# Fv substitutions against a Rap1a immunity protein domain

The target is a Rap1a immunity protein domain-containing protein from Bacteria candidate phyla, and the binder is an antibody Fv. All structures and binding outcomes here are computed, not measured.

Target sequence: MKKVYGYVALACVVLAAGEAAAITGNDYQRLTPQERAMYVAGTLEGWIVADTVMRARPSAMFSTTFGQIVRCVSGRLSTAEVRTLVDRFVSRNPGERKQDMGQLVLLALDEACRK

Starting design, heavy and light chains: VH: QVQLQQSGAELVKPGASVKLSCKASGYDLDIFVTYWVKQRPGQGLEWIGEIDLEEGLTNFNEKFKSKATLTVDKSSSTAYMQLSSLTSEDSAVYYCTRMFLTDYWGQGTLVTVSA VL: DIQMTQSPASLSVSVGETVTITCRASENILGLLAWYQQKQGKSPQLLVYAADELADGVPSRFSGSGSGTQYSLKINSLQSEDFGSYYCQHNDFFSWTFGGGTKLEIK

Here is the predicted structure of the unmutated complex.
Amino acid sequence: MKKVYGYVALACVVLAAGEAAAITGNDYQRLTPQERAMYVAGTLEGWIVADTVMRARPSAMFSTTFGQIVRCVSGRLSTAEVRTLVDRFVSRNPGERKQDMGQLVLLALDEACRK
Amino acid sequence: QVQLQQSGAELVKPGASVKLSCKASGYDLDIFVTYWVKQRPGQGLEWIGEIDLEEGLTNFNEKFKSKATLTVDKSSSTAYMQLSSLTSEDSAVYYCTRMFLTDYWGQGTLVTVSA
Amino acid sequence: DIQMTQSPASLSVSVGETVTITCRASENILGLLAWYQQKQGKSPQLLVYAADELADGVPSRFSGSGSGTQYSLKINSLQSEDFGSYYCQHNDFFSWTFGGGTKLEIK
């Protein structure tokens, strides 16, 4: 996947700078809009790959919330729409900004994809 | 219901510019990204680009990067696409769309470039 | 750039037949593939997303399948309202790529 390498490389550079811990909602808010778009793209790419691996190993546990969210974003939301949803979620929830961004992305998408 | 209303047909001369509009209305107001698609008569669909309403962040098909300019007016929920230096290759129907969970498409705007 | 090769370009079929349209990606797209229907003179409409998920309101005679680089849309027991053009589409996070389209015509 040529385009995957570009996204993953940028996401790894951002995460490698703070490699000891995942970035938080506070870290995310200090990113530029373009950097936030790249973070979201890398996160979604990683989740899509992870979902593909987990579907090869049948497990009811992984077919609930996480799998539903990944399938929702795999064709019903673009990266730009996910970034907008995540940006708003972080902005509207200042008390959650100390949480890891992976959890904040998940929470933002869970609400949108339950619809 | 979300509705996308596009501006009316355009008949223009080669070398001119045209500005197309796409106005969103309805109850589902969380869609902040507008996508533009070109379809020449009897031919397939081509993605032109996208713009988000909040940050004005754009992504373009490289083929159209020097041809199209995307802007938004947040207060009226209206997206714009300006096509410059028109040639006969630009004669097409142009669609706007928003893809938040359910696809919403404008009715299309016919642009005819004729000497 | 990922290229989407769609086949056939056109197909003449009768109501009641079963049709399969294919789309090949130039590289693995991890199931990030949608199918759109466009009836004559109308805007496109989403049929399938994530390779095999039916969009809301789409009849069950439509189904999507595939993985890696090869994907298919199947229409069982074709109805008169199914004639038109069909497009596969890949969304790679920052751009869209459409296949060349398949025109379904009544025989």
């Amino acid at each position: 996947m040529k385009k995957v390498y570009g996204y993953v490389a940028l996401a790894c550079v951002v995460l490698a700078a703070g490699e000891a811990a995942a970035i938080t909602g506070n870290d995310y808010q200090r990113l530029t809009p373009q950097e936030r778009a790249m973070y979201v793209a890398g996160t979604l790419e990683g989740w899509i790959v992870a979902d593909t691996v987990m579907r090869a190993r049948p497990s009811a546990m992984f077919s609930t919330t996480f799998g539903q969210i990944v399938r929702c974003v795999s064709g019903r939301l673009s990266t730009a729409e996910v970034r907008t949803l995540v940006d708003r979620f972080v902005s509207r929830n200042p008390g959650e900004r100390k949480q890891d961004m992976g959890q904040l992305v998940l929470l933002a998408l869970d609400e949108a994809c339950r619809k | 219901q979300v509705q996308l209303q596009q501006s009316g047909a355009e008949l223009v001369k080669p070398g001119a510019s045209v500005k197309l509009s796409c106005k969103a209305s309805g109850y589902d107001l969380d869609i902040f990204v507008t996508y533009w698609v070109k379809q020449r008569p009897g031919q397939g669909l081509e993605w032109i680009g996208e713009i988000d309403l909040e940050e004005g962040l754009t992504n373009f098909n490289e083929k159209f990067k020097s041809k199209a300019t995307l802007t938004v007016d947040k207060s009226s929920s209206t997206a714009y696409m300006q096509l410059s230096s028109l040639t006969s290759e630009d004669s097409a129907v142009y669609y706007c769309t928003r893809m938040f969970l359910t696809d919403y498409w404008g009715q299309g705007t016919l642009v005819t470039v004729s000497a | 750039d990922i290229q989407m090769t769609q086949s056939p370009a056109s197909l003449s079929v009768s109501v009641g037949e079963t049709v399969t349209i294919t789309c090949r990606a130039s590289e693995n797209i991890l199931g990030l593939l949608a199918w759109y229907q466009q009836k004559q003179g109308k805007s496109p409409q989403l049929l399938v997303y994530a390779a095999d998920e039916l969009a809301d309101g789409v009849p069950s005679r439509f189904s999507g399948s595939g993985s890696g680089t090869q994907y298919s849309l199947k229409i069982n027991s074709l109805q008169s309202e199914d004639f038109g053009s069909y497009y596969c589409q890949h969304n790679d996070f920052f751009s869209w790529t459409f296949g060349g389209g398949t025109k379904l015509e009544i025989k």

Residues are numbered sequentially along each chain, not by an antibody scheme. The starting design is modelled on a largely helical surface of the target, together with the loop at Ser74–Ser78. On the heavy-chain side, Asp30, Asp52 and Glu55 form salt bridges with target Arg88, Arg83 and Arg36. Heavy-chain Tyr35 hydrogen-bonds to target Ser78 and Glu81, while heavy-chain Phe100 and Leu101 in CDR H3 cover target Leu77. On the light-chain side, Leu30 and Leu32 contact target Ile48, Asp56 pairs with target Arg76, and Phe93 and Phe94 lie against a patch that includes target Met38, Ala41 and Ile48. Each design below is compared with the reference, the best design so far, which is initially this one.

## 1. Heavy-chain Phe100Tyr; light-chain Leu30Ile/Asp56Arg/Phe94Thr

For the heavy-chain Phe100Tyr and light-chain Leu30Ile/Asp56Arg/Phe94Thr variant, the interface is predicted to bind far worse, and the reference stands. In the reference, heavy-chain Phe100 contacts target Leu77 and Leu85, light-chain Leu30 meets target Ile48, and light-chain Phe94 covers target Tyr7, Met38 and Ala41. The variant has no reliably modelled placement, so its new contacts cannot be read. One plausible contributor is light-chain Asp56Arg, which replaces a salt-bridge partner of target Arg76 with a like charge.

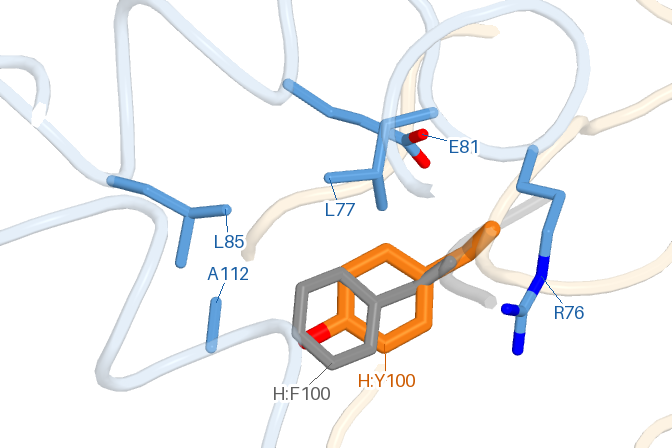
Heavy-chain Phe100Tyr, with the old side chain gray, the new one orange and target residues, including Leu77, Glu81 and Leu85, blue. Each close-up shows one of several predicted models, with close polar atoms joined by dashes; the discussion ignores those that don't recur across predictions.

## 2. Heavy-chain Thr34Ser/Glu55Tyr

Heavy-chain Thr34Ser/Glu55Tyr is predicted to leave complex formation about unaffected, and the reference is kept. Residue 34, in CDR H1, has no steady target contact before or after. In CDR H2, Glu55 contacts target Pro33 and pairs with target Arg36, though it also sits near the like-charged Asp87 of the target. Tyr55 keeps the Pro33 contact, adds target Arg83 and hydrogen-bonds to Arg36. That polar contact may offset the lost salt bridge.

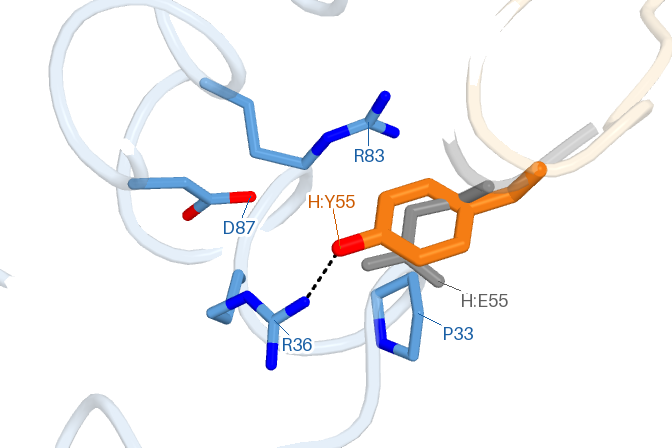
Heavy-chain Glu55Tyr beside target Pro33, Arg36, Arg83 and Asp87.

## 3. Heavy-chain Val33Leu/Asp52Glu

Computationally, the binder carrying heavy-chain Val33Leu/Asp52Glu compares very unfavorably with the reference, which is unchanged. Val33, in CDR H1, contacts target Ala80 and Glu81; Asp52, in CDR H2, forms a salt bridge with target Arg83. The variant's pose is too uncertain to show what replaces these contacts. Because Asp52Glu retains the negative charge, the bulkier Leu33 may be the harder change to accommodate, but this pair does not separate the two.

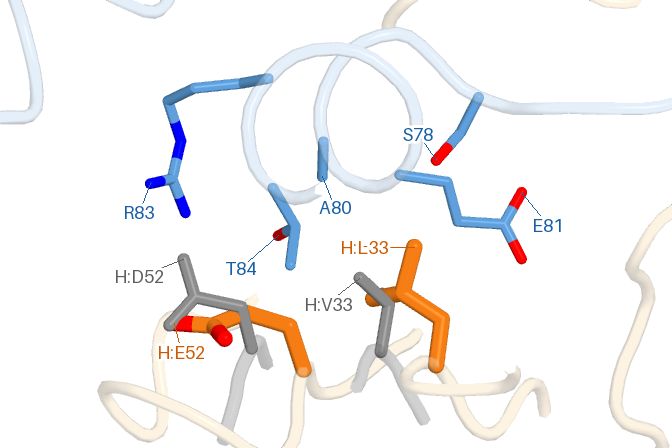
Heavy-chain Val33Leu and Asp52Glu near target Ser78, Ala80, Glu81, Arg83 and Thr84.

## 4. Heavy-chain Tyr35Ile/Thr102Ala; light-chain Asp92Ala

The predicted effect of heavy-chain Tyr35Ile/Thr102Ala with light-chain Asp92Ala on binding is essentially null, so the reference remains. Heavy-chain Ile35 loses the hydrogen bonds from Tyr35 to target Ser78 and Glu81, and light-chain Ala92 loses a salt bridge with target Lys3. Heavy-chain Ala102 only grazes target Arg76. Elsewhere, heavy-chain Met99 gains contacts with target Gly75 and Ser78, and light-chain Phe93 gains target Ala41. These gains may compensate for the lost polar contacts.

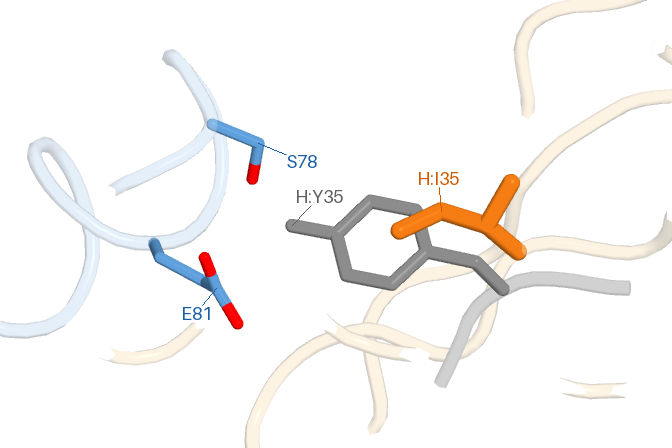
Heavy-chain Tyr35Ile beside target Ser78 and Glu81.

## 5. Heavy-chain Phe100Asn; light-chain Glu53Gln/Asn91His/Asp92Asn

On the matter of heavy-chain Phe100Asn with light-chain Glu53Gln/Asn91His/Asp92Asn, predicted binding suffers, and the reference is retained. Heavy-chain Phe100 covers target Leu77 and Leu85, while light-chain Glu53 and Asp92 pair with target Arg71 and Lys3. Light-chain Asn91 has only marginal contact. The variant's binding pose is unresolved. Polar Asn100 is probably a poor match for the two target leucines, although the four changes cannot be separated.

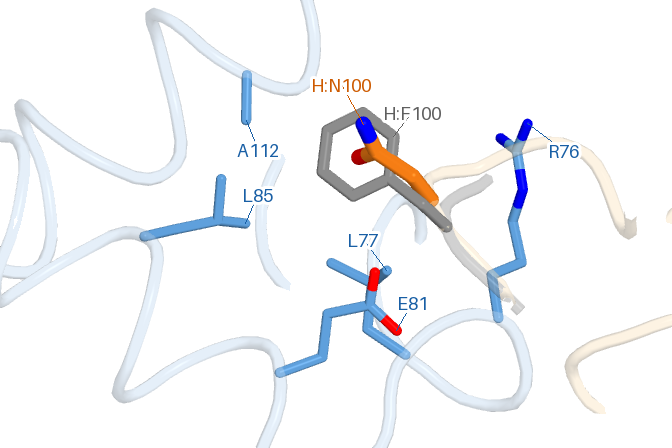
Heavy-chain Phe100Asn near target Arg76, Leu77, Glu81, Leu85 and Ala112.

## 6. Heavy-chain Val33Leu; light-chain Leu30Lys/Leu32Ile/Ser95Arg

Engineered into the reference, heavy-chain Val33Leu with light-chain Leu30Lys/Leu32Ile/Ser95Arg is predicted to loosen binding greatly; the reference stays in place. Light-chain Leu30 and Leu32, both in CDR L1, contact target Ile48, and Leu32 also reaches target Ser74. Heavy-chain Val33 contacts target Ala80 and Glu81, and light-chain Ser95 lies at the edge near target Lys3. No dependable pose emerges for the variant. A charged Lys30 is likely ill suited to greasy Ile48, but the combination leaves its share unknown.

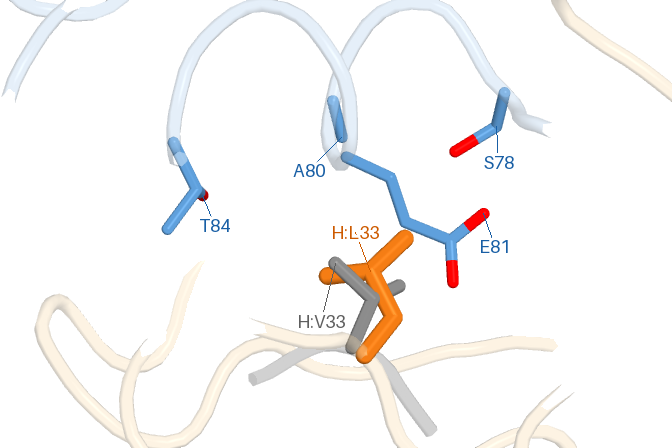
Heavy-chain Val33Leu near target Ser78, Ala80, Glu81 and Thr84.

## 7. Heavy-chain Leu101Phe; light-chain Leu30Tyr/Gly31Tyr

For the heavy-chain Leu101Phe and light-chain Leu30Tyr/Gly31Tyr variant, the interface is predicted to bind better, and this design becomes the reference. Heavy-chain Phe101 keeps contact with target Arg76 and Leu77 and adds Cys72 and Ala112, while giving up Lys115 and the backbone hydrogen bonds to Arg76. Light-chain Tyr30 extends from target Ile48 to Val49 and Thr52. Light-chain Tyr31 meets target Thr52 and Arg55, where Gly31 had no steady contact. The larger aromatic side chains probably help by covering more surface, though their contributions are not isolated.

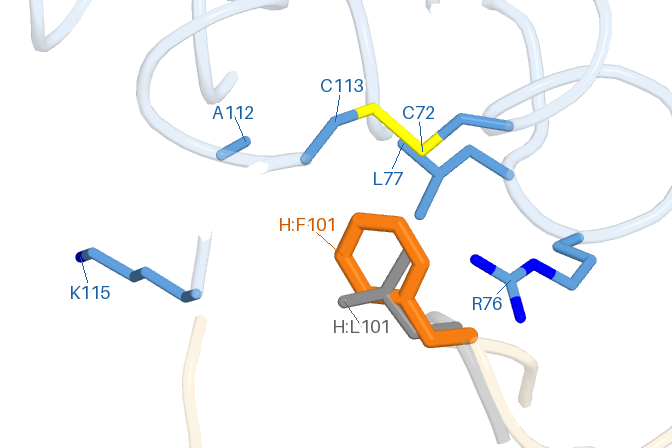
Heavy-chain Leu101Phe among target Cys72, Arg76, Leu77, Ala112, Cys113 and Lys115.

## 8. Light-chain Tyr31Arg/Asp52Leu/Phe93Pro/Ser95Tyr

Light-chain Tyr31Arg/Asp52Leu/Phe93Pro/Ser95Tyr is predicted to disfavor complex formation strongly, leaving the reference as it was. In the reference, light-chain Tyr31 contacts target Arg55, and Asp52 forms a salt bridge with that same arginine. Light-chain Phe93 contacts target Leu44, Ile48 and Thr79 and makes a backbone hydrogen bond to Thr79; Ser95 has no steady contact. The variant cannot be placed with confidence. Putting Arg31 near target Arg55 while removing Asp52 likely creates a charge mismatch, but the other changes may matter as well.

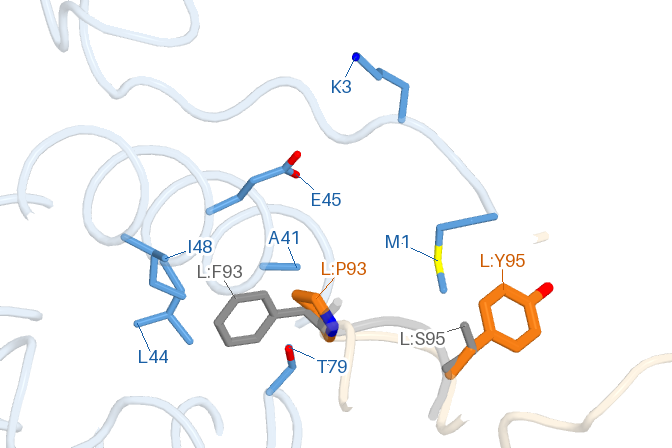
Light-chain Phe93Pro and Ser95Tyr near target residues including Lys3, Leu44, Glu45, Ile48 and Thr79.

## 9. Heavy-chain Phe100Gly/Phe101Val; light-chain Tyr31Asn/Glu53Asp

Computationally, the binder carrying heavy-chain Phe100Gly/Phe101Val and light-chain Tyr31Asn/Glu53Asp fares far worse than the reference, which is not replaced. Heavy-chain Phe100 covers target Leu77 and Leu85, Phe101 spans target Cys72, Arg76, Leu77 and Ala112, and light-chain Tyr31 meets target Thr52 and Arg55. Light-chain Glu53 has only slight contact with target Arg71. The new pose is not reliable enough to interpret. All four replacements are smaller, and the loss of three aromatic side chains probably leaves the surface poorly covered.

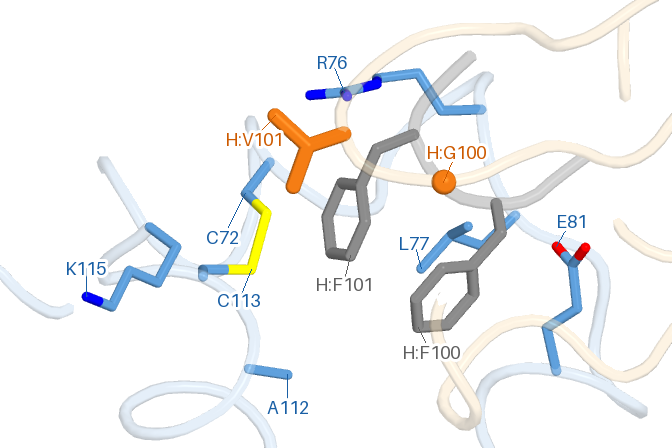
Heavy-chain Phe100Gly and Phe101Val near target residues including Cys72, Arg76, Leu77 and Ala112.

## 10. Heavy-chain Ile31Tyr/Leu57Gln/Phe101Tyr

The predicted effect of heavy-chain Ile31Tyr/Leu57Gln/Phe101Tyr on binding is unfavorable, so the reference carries forward. Tyr31 loses the Ile31 contact with target Thr84. Gln57 exchanges contact with target Pro33 for a hydrogen bond to Arg83. Tyr101 hydrogen-bonds to the backbone of target Ala112 and Lys115, but no longer covers target Cys72 or Leu77. The new polar contacts may not repay the lost nonpolar ones; which substitution matters most is unresolved.

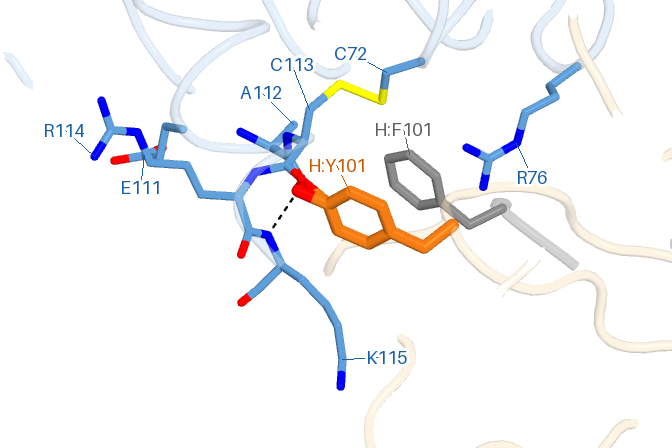
Heavy-chain Phe101Tyr near target residues including Cys72, Arg76, Ala112, Cys113 and Lys115.

## 11. Heavy-chain Val33Thr/Phe100Tyr

On the matter of heavy-chain Val33Thr/Phe100Tyr, predicted binding improves, and the pair is carried into the new reference. Val33 contacts target Ala80 and Glu81; Thr33 instead contacts and hydrogen-bonds to target Ser78, with a backbone hydrogen bond to Glu81. Tyr100 keeps target Leu77 and exchanges Leu85 for Glu81. Heavy-chain Tyr35 loses its Ser78 contacts, and heavy-chain Glu55 loses its salt bridge with target Arg36. Thr33's polar side chain probably suits Ser78 better than Val33 does, but the pair shares the credit.

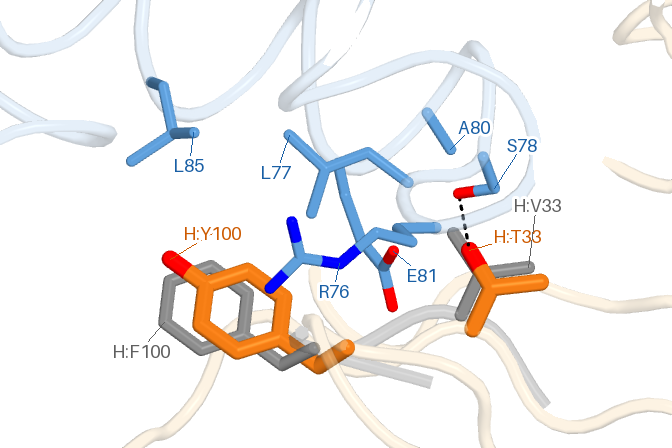
Heavy-chain Val33Thr and Phe100Tyr near target Arg76, Leu77, Ser78, Ala80, Glu81 and Leu85.

## 12. Heavy-chain Phe32Tyr/Met99Thr/Asp103Glu; light-chain Phe93Ser

Engineered into the reference, heavy-chain Phe32Tyr/Met99Thr/Asp103Glu with light-chain Phe93Ser is predicted to tighten binding, and the result becomes the reference. Heavy-chain Thr99 exchanges Met99's contact with target Arg76 for a hydrogen bond to Glu81. Light-chain Ser93 gives up target Leu44 and Ile48, hydrogen-bonds to Glu45 and keeps its backbone hydrogen bond to Thr79. Heavy-chain residues 32 and 103 change little at the interface, while heavy-chain Glu55 regains its salt bridge with target Arg36. Small polar side chains facing target Glu45 and Glu81 may explain the gain, though no single change is isolated.

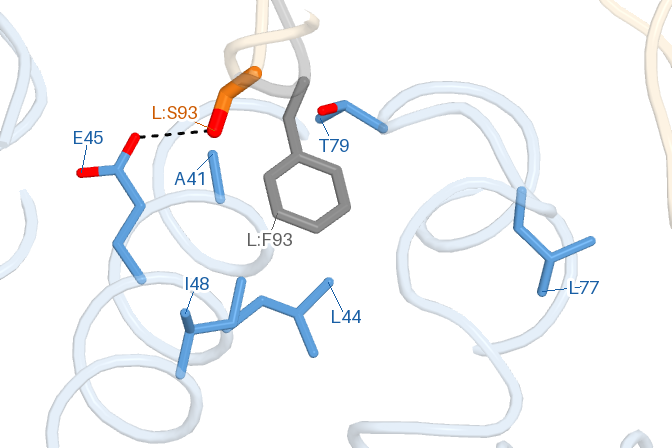
Light-chain Phe93Ser near target residues including Leu44, Glu45, Ile48 and Thr79.

## 13. Light-chain Ser93Asn/Phe94Leu

For the light-chain Ser93Asn/Phe94Leu variant, the interface is predicted to bind far worse, and the reference holds. Asn93 loses the hydrogen bond to target Glu45 but gains others to the backbone of target Val73 and Leu77, and retains backbone bonding to Thr79. Leu94 keeps target Thr79 but loses Met38 and Ala41. Heavy-chain Glu55 also loses its salt bridge with target Arg36. The smaller, nonaromatic Leu94 probably covers the target less well, yet the contacts do not fully explain so large a drop.

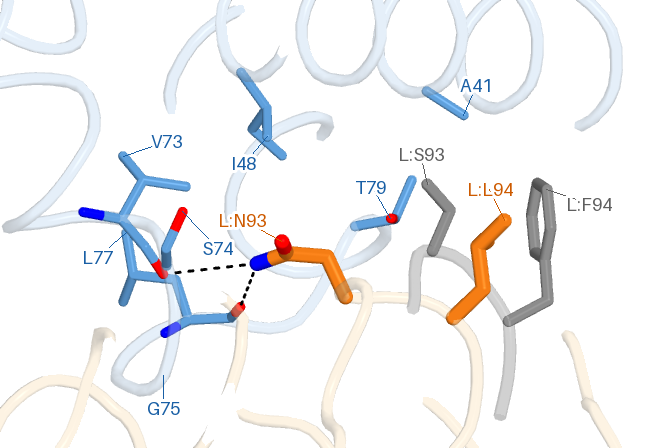
Light-chain Ser93Asn and Phe94Leu, with the old binder laid onto the new pose, near target residues including Ala41, Ile48, Val73, Leu77 and Thr79.

## 14. Heavy-chain Thr33Val/Asp52Glu/Tyr100Asn/Phe101Leu

Heavy-chain Thr33Val/Asp52Glu/Tyr100Asn/Phe101Leu is predicted to disfavor complex formation strongly, and the reference does not change. Val33 returns to target Ala80 and Glu81, losing the hydrogen bond to Ser78. Glu52 preserves the salt bridge with target Arg83. Asn100 has no steady contact in place of Tyr100's with target Leu77 and Glu81, and Leu101 keeps Arg76 and Leu77 but loses Cys72. Reduced aromatic coverage in CDR H3 is a likely contributor, within a change of four residues.

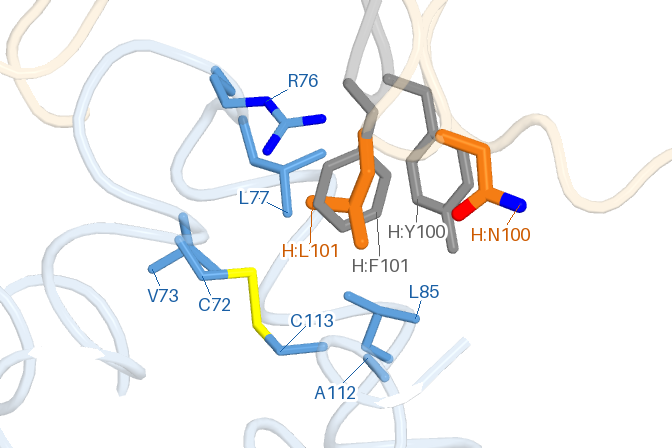
Heavy-chain Tyr100Asn and Phe101Leu near target residues including Cys72, Arg76, Leu77, Leu85 and Ala112.

## 15. Heavy-chain Asp52Glu; light-chain Asn91His

Computationally, the binder carrying heavy-chain Asp52Glu and light-chain Asn91His performs comparably to the reference, which is kept. Heavy-chain Glu52 preserves both contact with target Ala80 and the salt bridge with Arg83. Light-chain His91 gains only a marginal contact with target Gly75. Retaining the negative charge at heavy-chain position 52 probably accounts for the small effect.

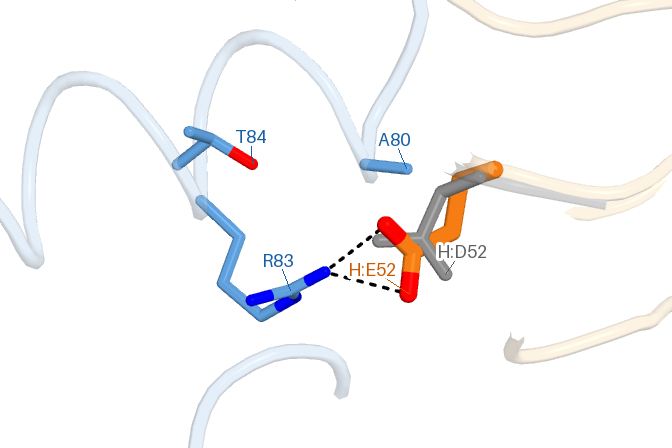
Heavy-chain Asp52Glu near target Ala80, Arg83 and Thr84.

## 16. Heavy-chain Thr33Lys/Asp52Val/Glu55Phe/Leu57Ser

The predicted effect of heavy-chain Thr33Lys/Asp52Val/Glu55Phe/Leu57Ser on binding is strongly unfavorable, and the reference is unaltered. In the reference, Thr33 hydrogen-bonds to target Ser78, Asp52 and Glu55 pair with target Arg83 and Arg36, and Leu57 contacts target Pro33. The variant yields no trustworthy pose. Removing two negative charges that face target arginines is a likely contributor, although all four positions change together.

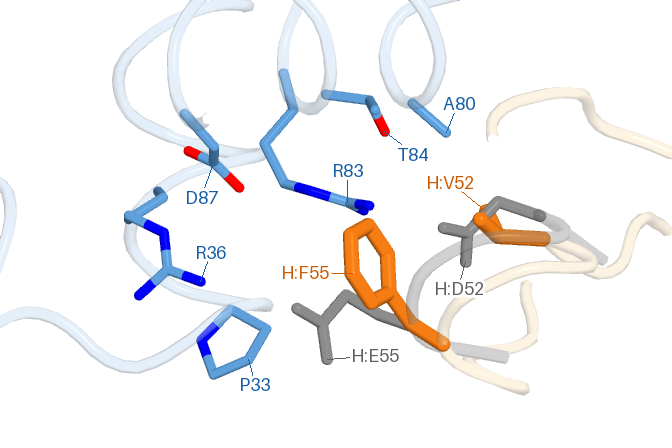
Heavy-chain Asp52Val and Glu55Phe, with the variant laid onto the earlier design's pose, near target Pro33, Arg36, Ala80, Arg83, Thr84 and Asp87.

## Overall best design

The best predicted design is the one formed in design 12. It carries heavy-chain Phe32Tyr/Val33Thr/Met99Thr/Phe100Tyr/Leu101Phe/Asp103Glu and light-chain Leu30Tyr/Gly31Tyr/Phe93Ser, and is predicted to bind far better than the starting design.

Final design, heavy and light chains: VH: QVQLQQSGAELVKPGASVKLSCKASGYDLDIYTTYWVKQRPGQGLEWIGEIDLEEGLTNFNEKFKSKATLTVDKSSSTAYMQLSSLTSEDSAVYYCTRTYFTEYWGQGTLVTVSA VL: DIQMTQSPASLSVSVGETVTITCRASENIYYLLAWYQQKQGKSPQLLVYAADELADGVPSRFSGSGSGTQYSLKINSLQSEDFGSYYCQHNDSFSWTFGGGTKLEIK

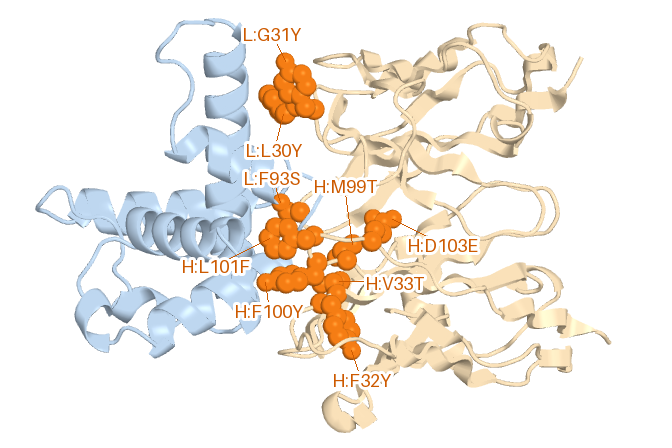
The whole final complex, with the target pale blue, the binder pale orange and the side chains that differ from the start shown as orange spheres.

## What this target wants from a binder

The predictions favor negative charge opposite the target's arginines. Heavy-chain Asp30 and Glu54 pair with target Arg88, and Asp52 with Arg83; glutamate at position 52 is tolerated in one pairing, while valine appears only in a failed combination. Heavy-chain position 55 accepts glutamate or tyrosine near target Arg36.

In heavy-chain CDR H3, the predictions favor aromatic residues at positions 100 and 101, with phenylalanine at 101 over target Cys72, Arg76 and Leu77. Smaller replacements at either position occur only in losing combinations, as does tyrosine at 101. Small polar threonines suit heavy-chain positions 33 and 99, near target Ser78 and Glu81; leucine at 33 fails in both combinations tried.

On the light chain, the predictions favor tyrosines at positions 30 and 31 along target Ile48, Val49, Thr52 and Arg55, serine at 93 near Glu45, and phenylalanine at 94 over Met38 and Ala41. Added positive charge near target arginines, and loss of aromatic coverage, are best avoided. Most substitutions were tested together, so these single-position preferences remain tentative.